# Side-chain changes in an antibody against a Cro/CI family regulator

The target is a Cro/CI family transcriptional regulator from *Marinihelvus fidelis*, possibly just one domain of it. The antibody site covers a helix-and-loop stretch from Phe20 to Gln37, nearby Met43, and a loop and strand from Arg57 to Glu65.

Target sequence: MALISAQGDAYVKEITLKEFLEENTQNAAAIALGVGQSAIAQMVSSNRDIRFVMDARGEVINAYELKPLGKQPARASQRAA

Starting antibody Fv: VH: QVQLVQSGAEVKKPGSSVKVSCKASGGISSILNISWVRQAPGQGLEWMGWINSVFGTTNYAQKFQGRVIITADESSNTAYMELNSLKSEDTAVYYCAKIRVLVSTKKKGGASNALDIWGQGTMVTVSS VL: DIVLTQTPLSLPVSLGDQASISCRSSQSVVDSDGNTQLHWYLQKPGQSPKLLIYKVSNRASGVPDRFSGSGSGTDFTLKISRVEAEDLGVYFCSQSVQFLRPTFGAGTKLELK

Folding the sequences together gives this model.
């Protein structure tokens, strides 16, 4: 079982937190990220771009957050002026 | 097949500090959720703390709060544990271990957080 | 912290015997999803601990089926149906419910009579 999956782990996939939560609970995400479950709820409501890297067995082997670049408030103020 | 390789044995004097490294290698791997556990000679296992590499957040056992610092360097896939103000009772083998986060794709809520992969251990001896 | 009490602390056996090791927790080890985060590790002499059983009854990869875990409530049991020489060592139960703060039982040394 797991030995065949390890050899097939060339197939990794990356999914968003929202995609992860379609099949998994917030508690499962909390375990994967090492945070409290309420932090997961806050990440969702704040629309944070959290990504999970998973292997074919369903193990979370990596995770990261993508953050926007740039200075958004200053540009929005310039357009309104 | 992920391996955790730790730095070599250390001999330290009381009052000094030690910093043990733990490098993940093999396969597609990261140092996501690394725990540190120690074992004094002839004794059981004692959890010290862990780090989450996504946010750099740490959680320390109360016994070690204020003396332990756990860090991670994602670029080198290496976690570190530093223990300060060493005493003779800190003589132990120090292990890093990777939390296995296996979720079920067919059923909600099936996650496990057992310590699946363990480093080989680092003996730290504190003596006068 | 959740206290795990293992019995016995030393278990002398003959090869081929059935062995049974108990772990009792001071409080629930069930997380908010209903998963019982109770695990078993084997530490052979001179080696690191290795994961044997996770979530009460699931064998880790490569663990022979002579190892089985069971339990409910706060009482958990590891059984070895026929002890072999490579099974000798110290068995630890562990919990990792909430806050990712594992605790360990004191260990049970499985040794030859």
């Amino acid at each position: 079982m797991a030995l065949i999956s390890a050899q097939g782990d060339a197939y990794v996939k990356e999914i968003t937190l929202k995609e992860f939560l379609e099949e998994n609970t917030q508690n499962a995400a909390a375990i994967a990220l090492g945070v409290g479950q309420s932090a997961i709820a806050q990440m969702v409501s704040s629309n944070r771009d959290i990504r999970f890297v998973m292997d074919a067995r369903g193990e979370v082997i990596n995770a990261y957050e993508l953050k926007p670049l740039g200075k958004q408030p200053a540009r929005a103020s310039q357009r309104a002026a | 097949q992920v391996q955790l390789v730790q730095s070599g044995a250390e001999v330290k004097k009381p009052g000094s500090s030690v910093k043990v490294s733990c490098k993940a290698s093999g396969g597609i791997s990261s140092i996501l959720n690394i725990s540190w556990v120690r074992q004094a000679p002839g004794q059981g296992l004692e959890w010290m703390g862990w780090i989450n590499s996504v946010f750099g957040t740490t959680n320390y056992a109360q016994k070690f709060q204020g003396r332990v610092i756990i860090t991670a360097d994602e670029s080198s896939n290496t976690a570190y544990m530093e223990l300060n103000s060493l005493k003779s009772e800190d003589t132990a083998v120090y292990y890093c271990a990777k939390i296995r986060v296996l979720v079920s794709t067919k059923k909600k809520g099936g996650a496990s957080n057992a310590l699946d992969i363990w480093g080989q251990g680092t003996m730290v001896t504190v003596s006068s | 912290d959740i206290v795990l009490t293992q019995t016995p602390l030393s278990l002398p056996v003959s090869l081929g015997d059935q062995a049974s090791i108990s772990c009792r927790s001071s409080q629930s080890v069930v997380d908010s999803d209903g998963n019982t985060q109770l695990h078993w590790y084997l530490q052979k002499p001179g080696q690191s601990p290795k994961l044997l059983i996770y979530k009460v009854s699931n064998r880790a990869s490569g663990v022979p089926d002579r190892f089985s875990g069971s339990g409910s409530g706060t009482d958990f049991t590891l059984k070895i149906s026929r002890v072999e020489a490579e099974d000798l060592g110290v068995y630890f139960c562990s919990q990792s419910v909430q806050f990712l703060r594992p605790t360990f039982g004191a260990g049970t040394k499985l040794e030859l009579k």

All structures and outcomes here were predicted by computer, and none was measured. Antibody residues carry a VH or VL label and are numbered sequentially along each chain, while unlabelled residues are the target's. Each mutant was built on and compared with the reference, the best design up to that point.

## VH Val103→Ala and Thr105→Ser

In CDR-H3, VH Val103 packed against Phe20 and Asn24 and shared a backbone hydrogen bond with Gly58. VH Thr105 grazed Glu23 and Gly58.

The mutant was predicted to outperform the starting design and became the reference. The alanine kept the backbone bond and settled against Met54 and Gly58, while the serine stayed peripheral. Smaller side chains may have eased the loop's fit, though neither can be credited alone.

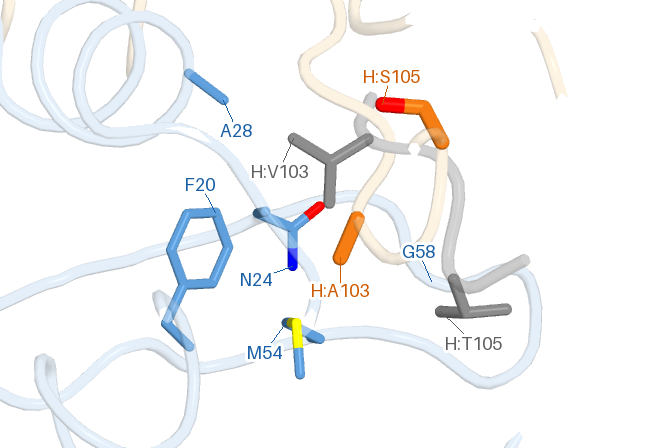
VH Val103→Ala and Thr105→Ser near Phe20, Asn24, Met54 and Gly58, with old side chains gray, new ones orange and target residues blue. Each close-up shows one of several predicted models, with close polar atoms joined by dashes; the discussion ignores those that don't recur across predictions.

## VH Asn33→Val and Phe55→Leu

VH Asn33, in CDR-H1, hydrogen-bonded to the backbone of Ile31. VH Phe55, in CDR-H2, lay against Val35 and Met43.

The modelled interaction suffered. The valine packed on Leu33 but could not replace the hydrogen bond, and the leucine only brushed Leu33, Val35 and Met43. Either loss could have been responsible.

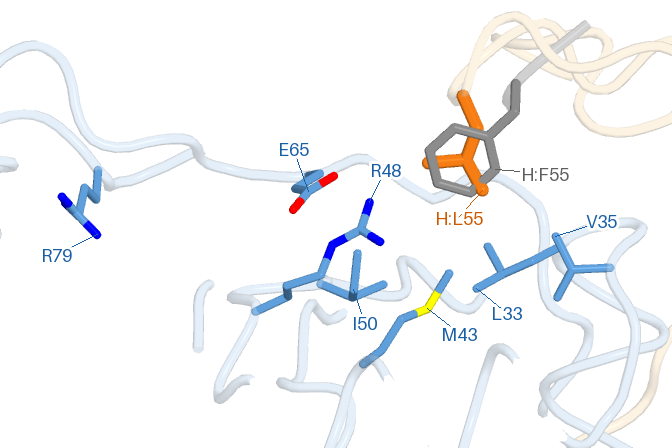
VH Phe55→Leu beside Leu33, Val35 and Met43.

## VH Phe55→Trp and Arg100→Lys

This pair replaced the ring lying on Val35 and Met43, along with the CDR-H3 arginine that packed against Glu59.

Together they appeared detrimental to predicted binding. The lysine still met Glu59, but the tryptophan touched only Val35. Its larger ring may have fitted poorly, although the lysine could also have contributed.

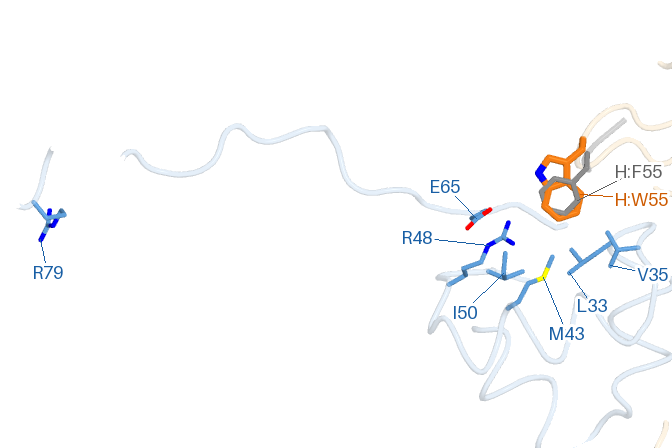
VH Phe55→Trp near Val35, Met43 and Ile50.

## VH Ser105→Ala and VL Phe99→Trp

VH Ser105 lightly touched Glu23 and Asn24, and VL Phe99, in CDR-L3, rested on Ala30 and Ile31.

This mutant was predicted to perform on a par with the reference and was not kept. The alanine's backbone hydrogen-bonded to Asn24, while the tryptophan found no steady partner. Either the lost packing mattered little or the changes offset each other.

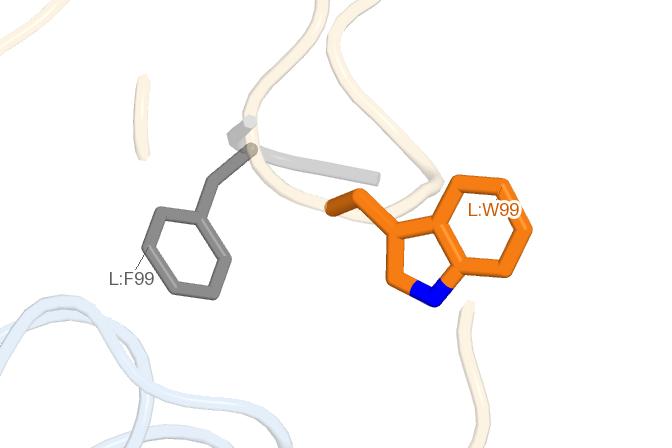
VL Phe99→Trp, with the old binder laid onto the new pose and no target residue close enough to draw.

## VH Val101→Lys

VH Val101 sat among Ile31, Ala32 and Val60, and its backbone hydrogen-bonded to that of Val60.

The predicted interaction suffered badly, and the antibody could no longer be placed with confidence. A long, charged side chain probably could not be accommodated in this small hydrophobic patch.

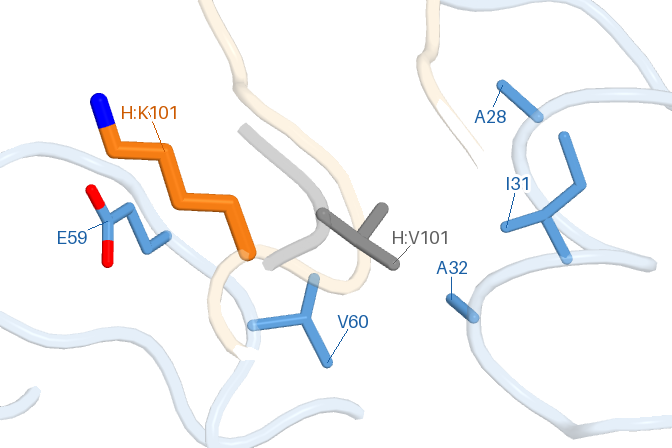
VH Val101→Lys near Ile31, Ala32 and Val60.

## VH Phe55→Leu and Arg100→Tyr

VH Phe55 covered Val35 and Met43, while VH Arg100 lay along Glu59.

The combination appeared harmful to modelled binding. The leucine kept both partners this time, but the tyrosine moved to Ile61. The pose shifted, and VH Asn33 and VH Asn52 lost their hydrogen bonds to the backbone of Ile31 and Ala32, respectively, which may explain the decline.

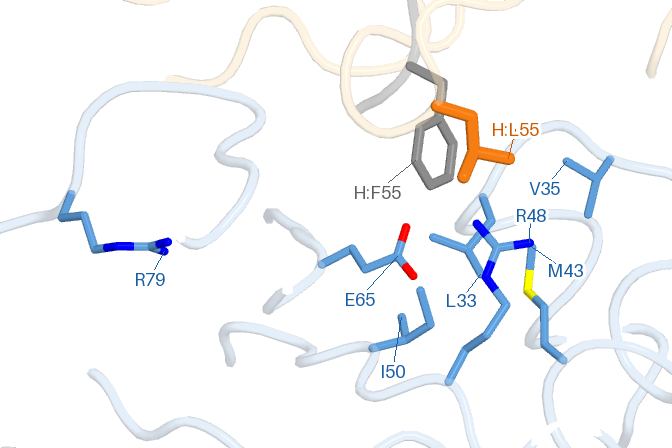
VH Phe55→Leu near Val35, Met43 and Ile50.

## VH Leu32→Asp and Val101→Ile

VH Leu32, in CDR-H1, packed on Ala32, Val60 and Asn62, adjoining the patch occupied by VH Val101.

The mutant was predicted to perform far worse than the reference. The isoleucine preserved the valine's contacts, whereas the aspartate only skimmed Asn62 and Ala63. A carboxylate beside nonpolar surface is the likelier culprit, though the isoleucine was not tested alone.

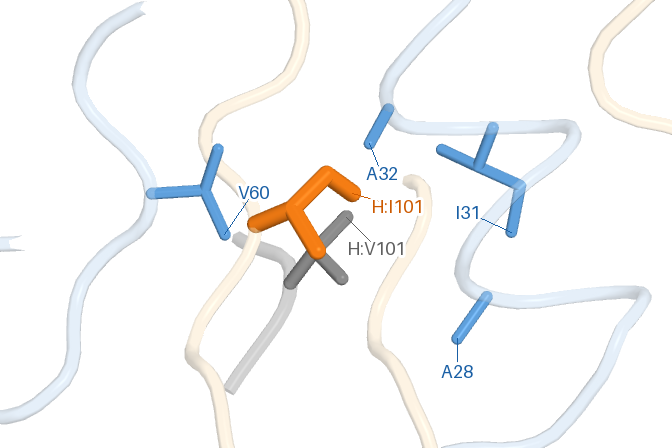
VH Val101→Ile among Ala28, Ile31, Ala32 and Val60.

## VH Arg100→Tyr

Here the arginine against Glu59 was replaced on its own.

The computed interaction weakened. The tyrosine touched both Glu59 and Ile61, but VH Asn52 lost its bond to Ala32, and both it and VH Val54 came off Leu33. A rigid ring may have pulled CDR-H2 out of place, and it also removed a positive charge near Glu59.

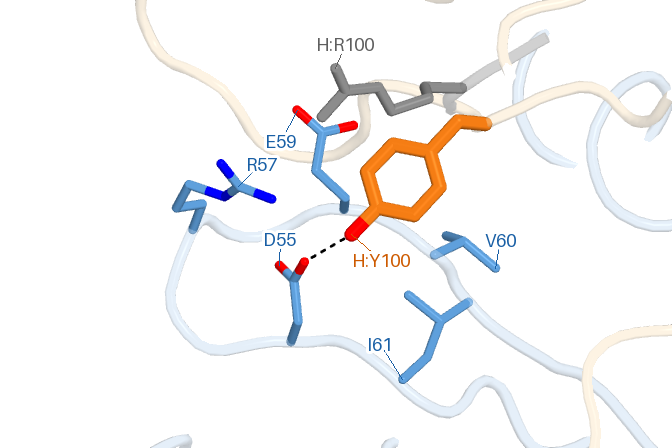
VH Arg100→Tyr near Arg57, Glu59 and Ile61.

## VH Leu32→Ser and Ile99→Val

VH Leu32 spanned Ala32, Val60 and Asn62, while VH Ile99, in CDR-H3, made only slight contact with Ile31.

The pair appeared unfavorable for predicted binding. The valine packed on Ile31, but the serine barely reached Ala32, and CDR-H2 lost packing on Leu33. As with aspartate, a short polar residue seemed a poor substitute for the leucine.

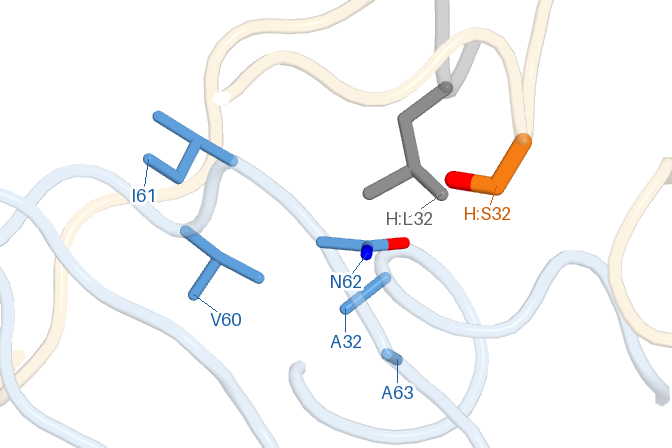
VH Leu32→Ser near Ala32, Val60 and Asn62.

## VH Ala103→His and VL Asp33→Tyr

VH Ala103 lay against Met54 and Gly58. VL Asp33, in CDR-L1, packed on and hydrogen-bonded to Thr25.

Predicted performance roughly matched the reference, which stayed in place. The histidine kept the alanine's contacts and added a hydrogen bond to Asn24. The tyrosine traded Thr25 for Gln26, Asn27 and Gln37. Both positions seemed to have room for rings, but the extra contacts brought no net gain.

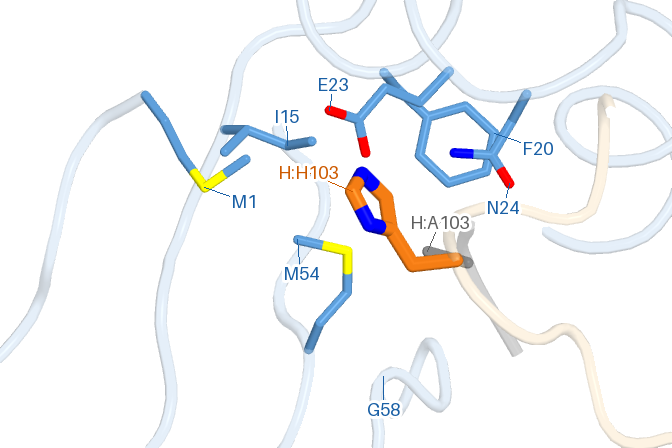
VH Ala103→His near Phe20, Asn24, Met54 and Gly58.

## VH Val101→Asp and Leu102→Asn

VH Val101 occupied the patch formed by Ile31, Ala32 and Val60, and VH Leu102 leaned on Glu59.

The modelled interaction deteriorated sharply, leaving no reliable pose. This echoed the lysine result and suggested that the patch rejects either charge, although the asparagine may have added to the damage.

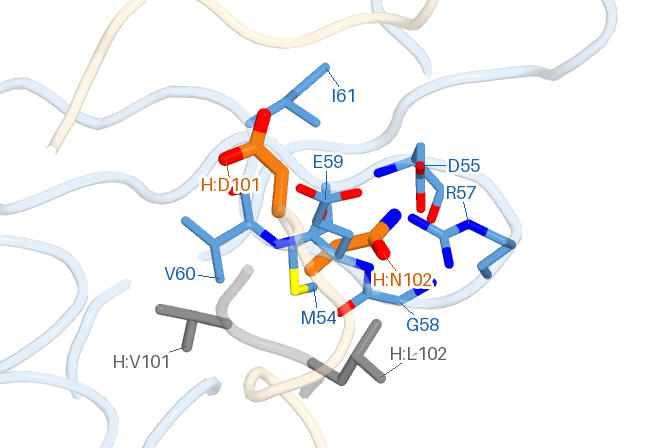
VH Val101→Asp and Leu102→Asn laid onto the reference pose, near Glu59, Val60 and Ile61.

## VH Phe55→Ile

The phenylalanine on Val35 and Met43 was the only residue changed.

The substitution appeared severely detrimental to predicted binding. The isoleucine lost both partners and instead met Ala76 in the target's tail. Hydrophobicity was apparently not enough, and this surface probably suited the reach and flat shape of a phenyl ring.

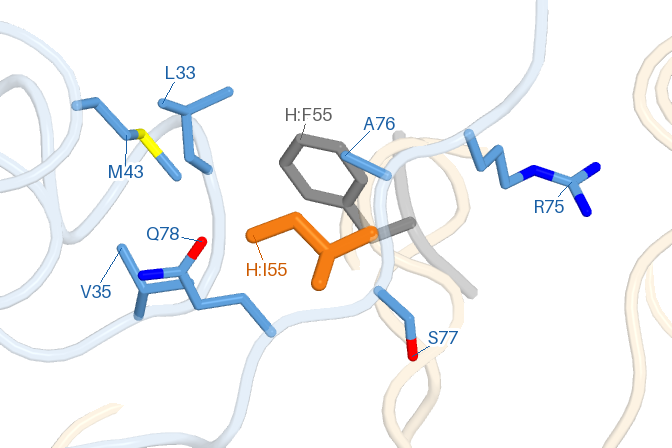
VH Phe55→Ile with Val35, Met43 and Ala76.

## VH Val54→Tyr

VH Val54, in CDR-H2, nestled against Leu33 and Ala63.

This mutant was computed to fare much worse than the reference. The tyrosine left Leu33 and packed on Ala63 and Tyr64, while neighboring VH Phe55 slipped off Val35. The added bulk likely disturbed the seating of the loop.

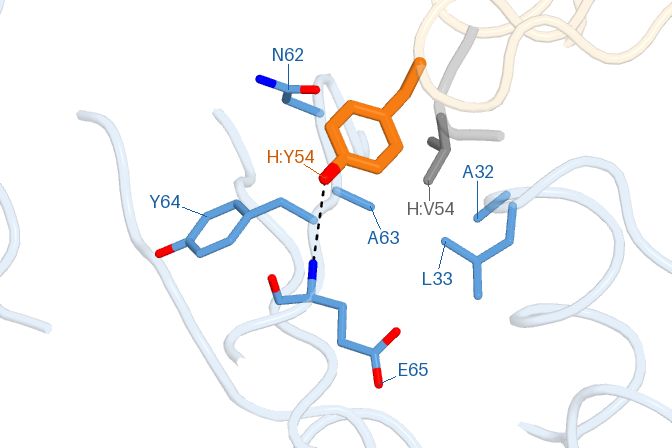
VH Val54→Tyr near Leu33, Ala63 and Tyr64.

## VH Val54→Ile and Ile99→Asn

VH Val54 bridged Leu33 and Ala63, and VH Ile99 just brushed Ile31.

The predicted interaction suffered. The asparagine remained marginal, while the isoleucine, like tyrosine before it, exchanged Leu33 for Tyr64. VH Asn52 also lost its hold on Ala32, Leu33 and Gly34. Even one extra carbon may have been too much, though the asparagine's share is unknown.

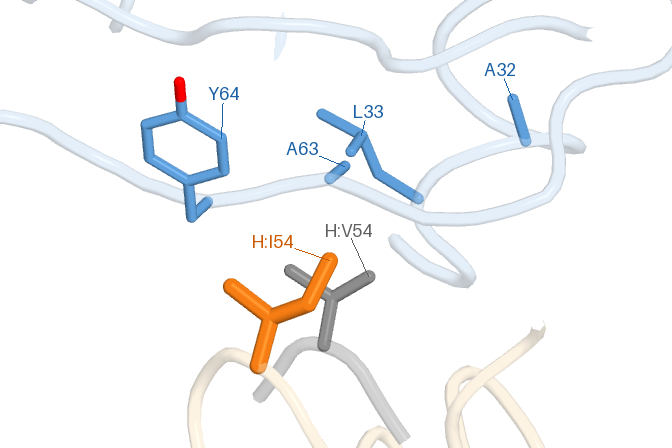
VH Val54→Ile near Leu33, Ala63 and Tyr64.

## VH Ala114→Pro

VH Ala114, late in CDR-H3, had no lasting contact with the target.

The substitution appeared beneficial to predicted binding, and this mutant became the reference. The proline made no steady contact either, and VH Leu102 took over packing on Gly58 from VH Ala103. The contacts do not explain the gain, but proline restricts the backbone and may have steadied the loop.

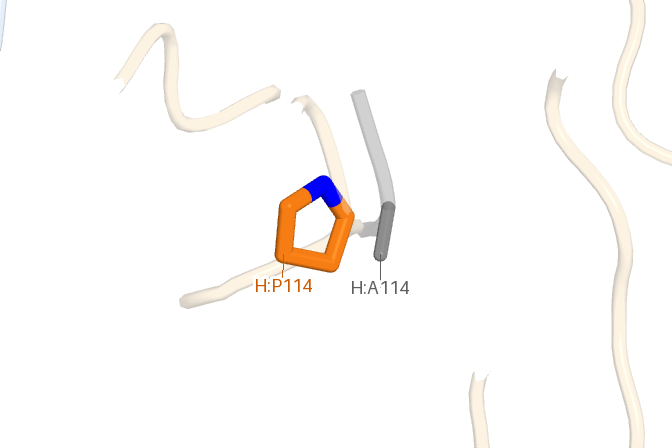
VH Ala114→Pro, with no target residue close enough to draw.

## VH Ser29→Asp and Arg100→Asn

VH Ser29, in CDR-H1, grazed Ile61. VH Arg100 packed on Glu59, close to the like charge of Arg57.

The mutant was predicted to perform far worse than the reference and had no trustworthy pose. Removing a positive charge and adding a negative one may have been costly near Glu59, but the two effects cannot be separated.

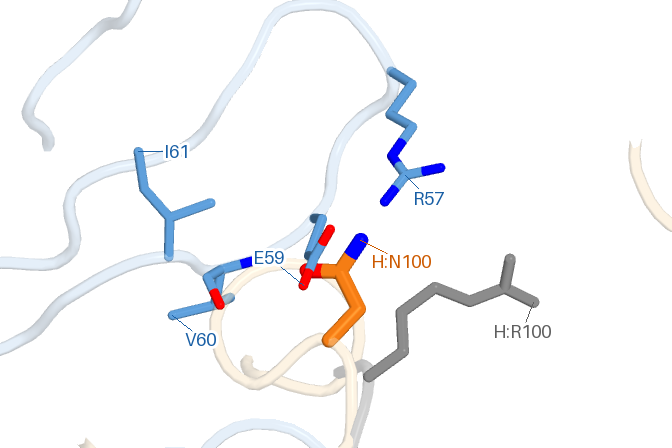
VH Arg100→Asn laid onto the reference pose, near Arg57, Glu59 and Ile61.

## VH Ala103→Val

In the proline-bearing reference, VH Ala103 touched Phe20 and held its backbone bond to Gly58.

With valine restored, the modelled interaction weakened. Both contacts survived and VH Arg100 gained a salt bridge to Glu59, but the pose shifted. VH Leu32 left Val60, and VH Asn52 traded its bond to Ala32 for one to Leu33. The branched side chain may have altered how CDR-H3 sat.

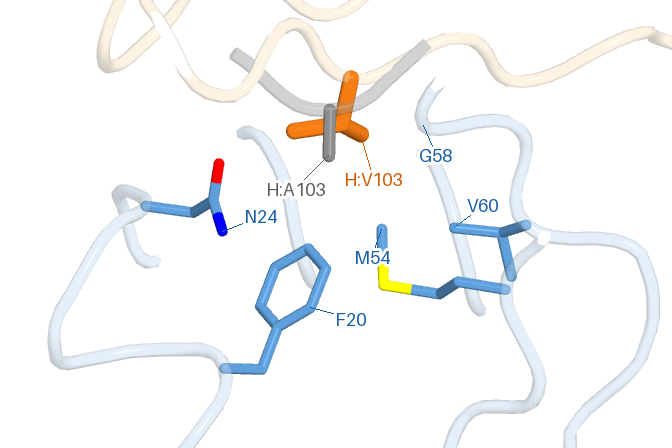
VH Ala103→Val near Phe20, Asn24 and Gly58.

## VH Ala103→Val and Ala111→Val

The same substitution beside Phe20 was paired with one at VH Ala111, a CDR-H3 residue that scarcely reached Ala28.

The pair appeared beneficial to predicted binding and became the reference. VH Val111 packed on Ala28 and Ile31, VH Val103 lay against Asn24 and Gly58, and VH Lys108 gained contact with Glu23 and Asn24. Since VH Val103 alone had done worse, VH Val111 made the difference in this background, probably by covering more of the helix's nonpolar face.

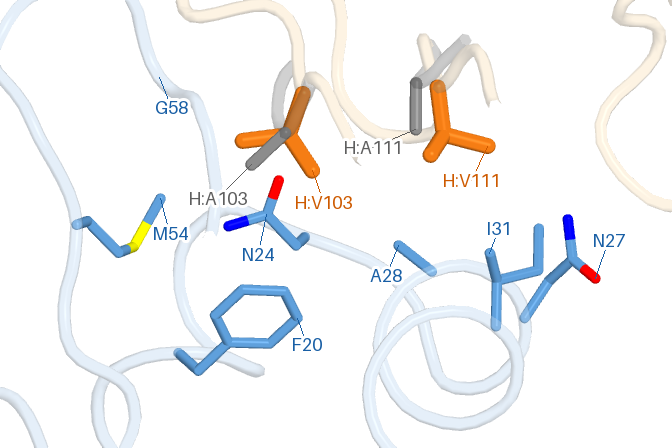
VH Ala103→Val and Ala111→Val near Asn24, Ala28, Ile31 and Gly58.

## The resulting design

That mutant was the best overall, predicted to bind far better than the start and with a confidently modelled interface. It carried VH Thr105→Ser, Ala111→Val and Ala114→Pro, with VH position 103 back at valine.

Final sequence: VH: QVQLVQSGAEVKKPGSSVKVSCKASGGISSILNISWVRQAPGQGLEWMGWINSVFGTTNYAQKFQGRVIITADESSNTAYMELNSLKSEDTAVYYCAKIRVLVSSKKKGGVSNPLDIWGQGTMVTVSS VL: DIVLTQTPLSLPVSLGDQASISCRSSQSVVDSDGNTQLHWYLQKPGQSPKLLIYKVSNRASGVPDRFSGSGSGTDFTLKISRVEAEDLGVYFCSQSVQFLRPTFGAGTKLELK

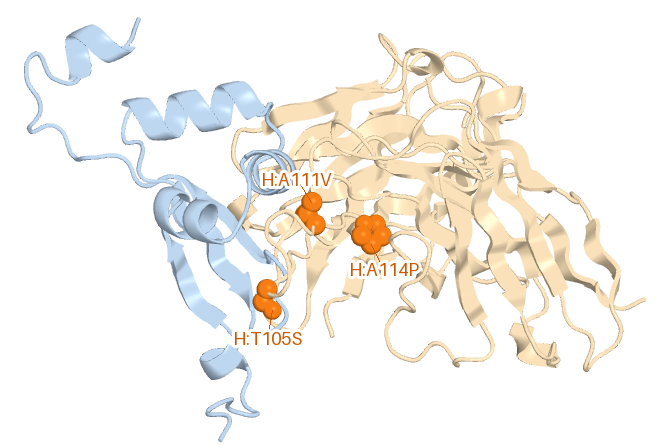
The final complex, with the target pale blue, the antibody pale orange and side chains that differ from the start as orange spheres.

## What this target wants

The predictions favor well-fitted hydrophobic side chains: VH Val101 against Ile31, Ala32 and Val60, VH Phe55 on Val35 and Met43, and a compact VH Val54 at Leu33 and Ala63. They also favor leucine at VH 32, near Asn62, and valine at VH 111, over Ala28 and Ile31.

The best model held the target's backbone through VH Val101 at Val60, VH Val103 at Gly58 and VH Asn52 at Ala32, while CDR-L1 hydrogen-bonded to Thr25, Asn27 and Gln37. Arginine remained preferred at VH 100, beside Glu59, and proline helped at VH 114 without steady target contact. The best side chain at VH 103 depended on its surroundings.

The predictions argue against charge at VH 101, extra bulk at VH 54 and replacing VH Phe55. On evidence from paired substitutions only, they also discourage short polar residues at VH 32.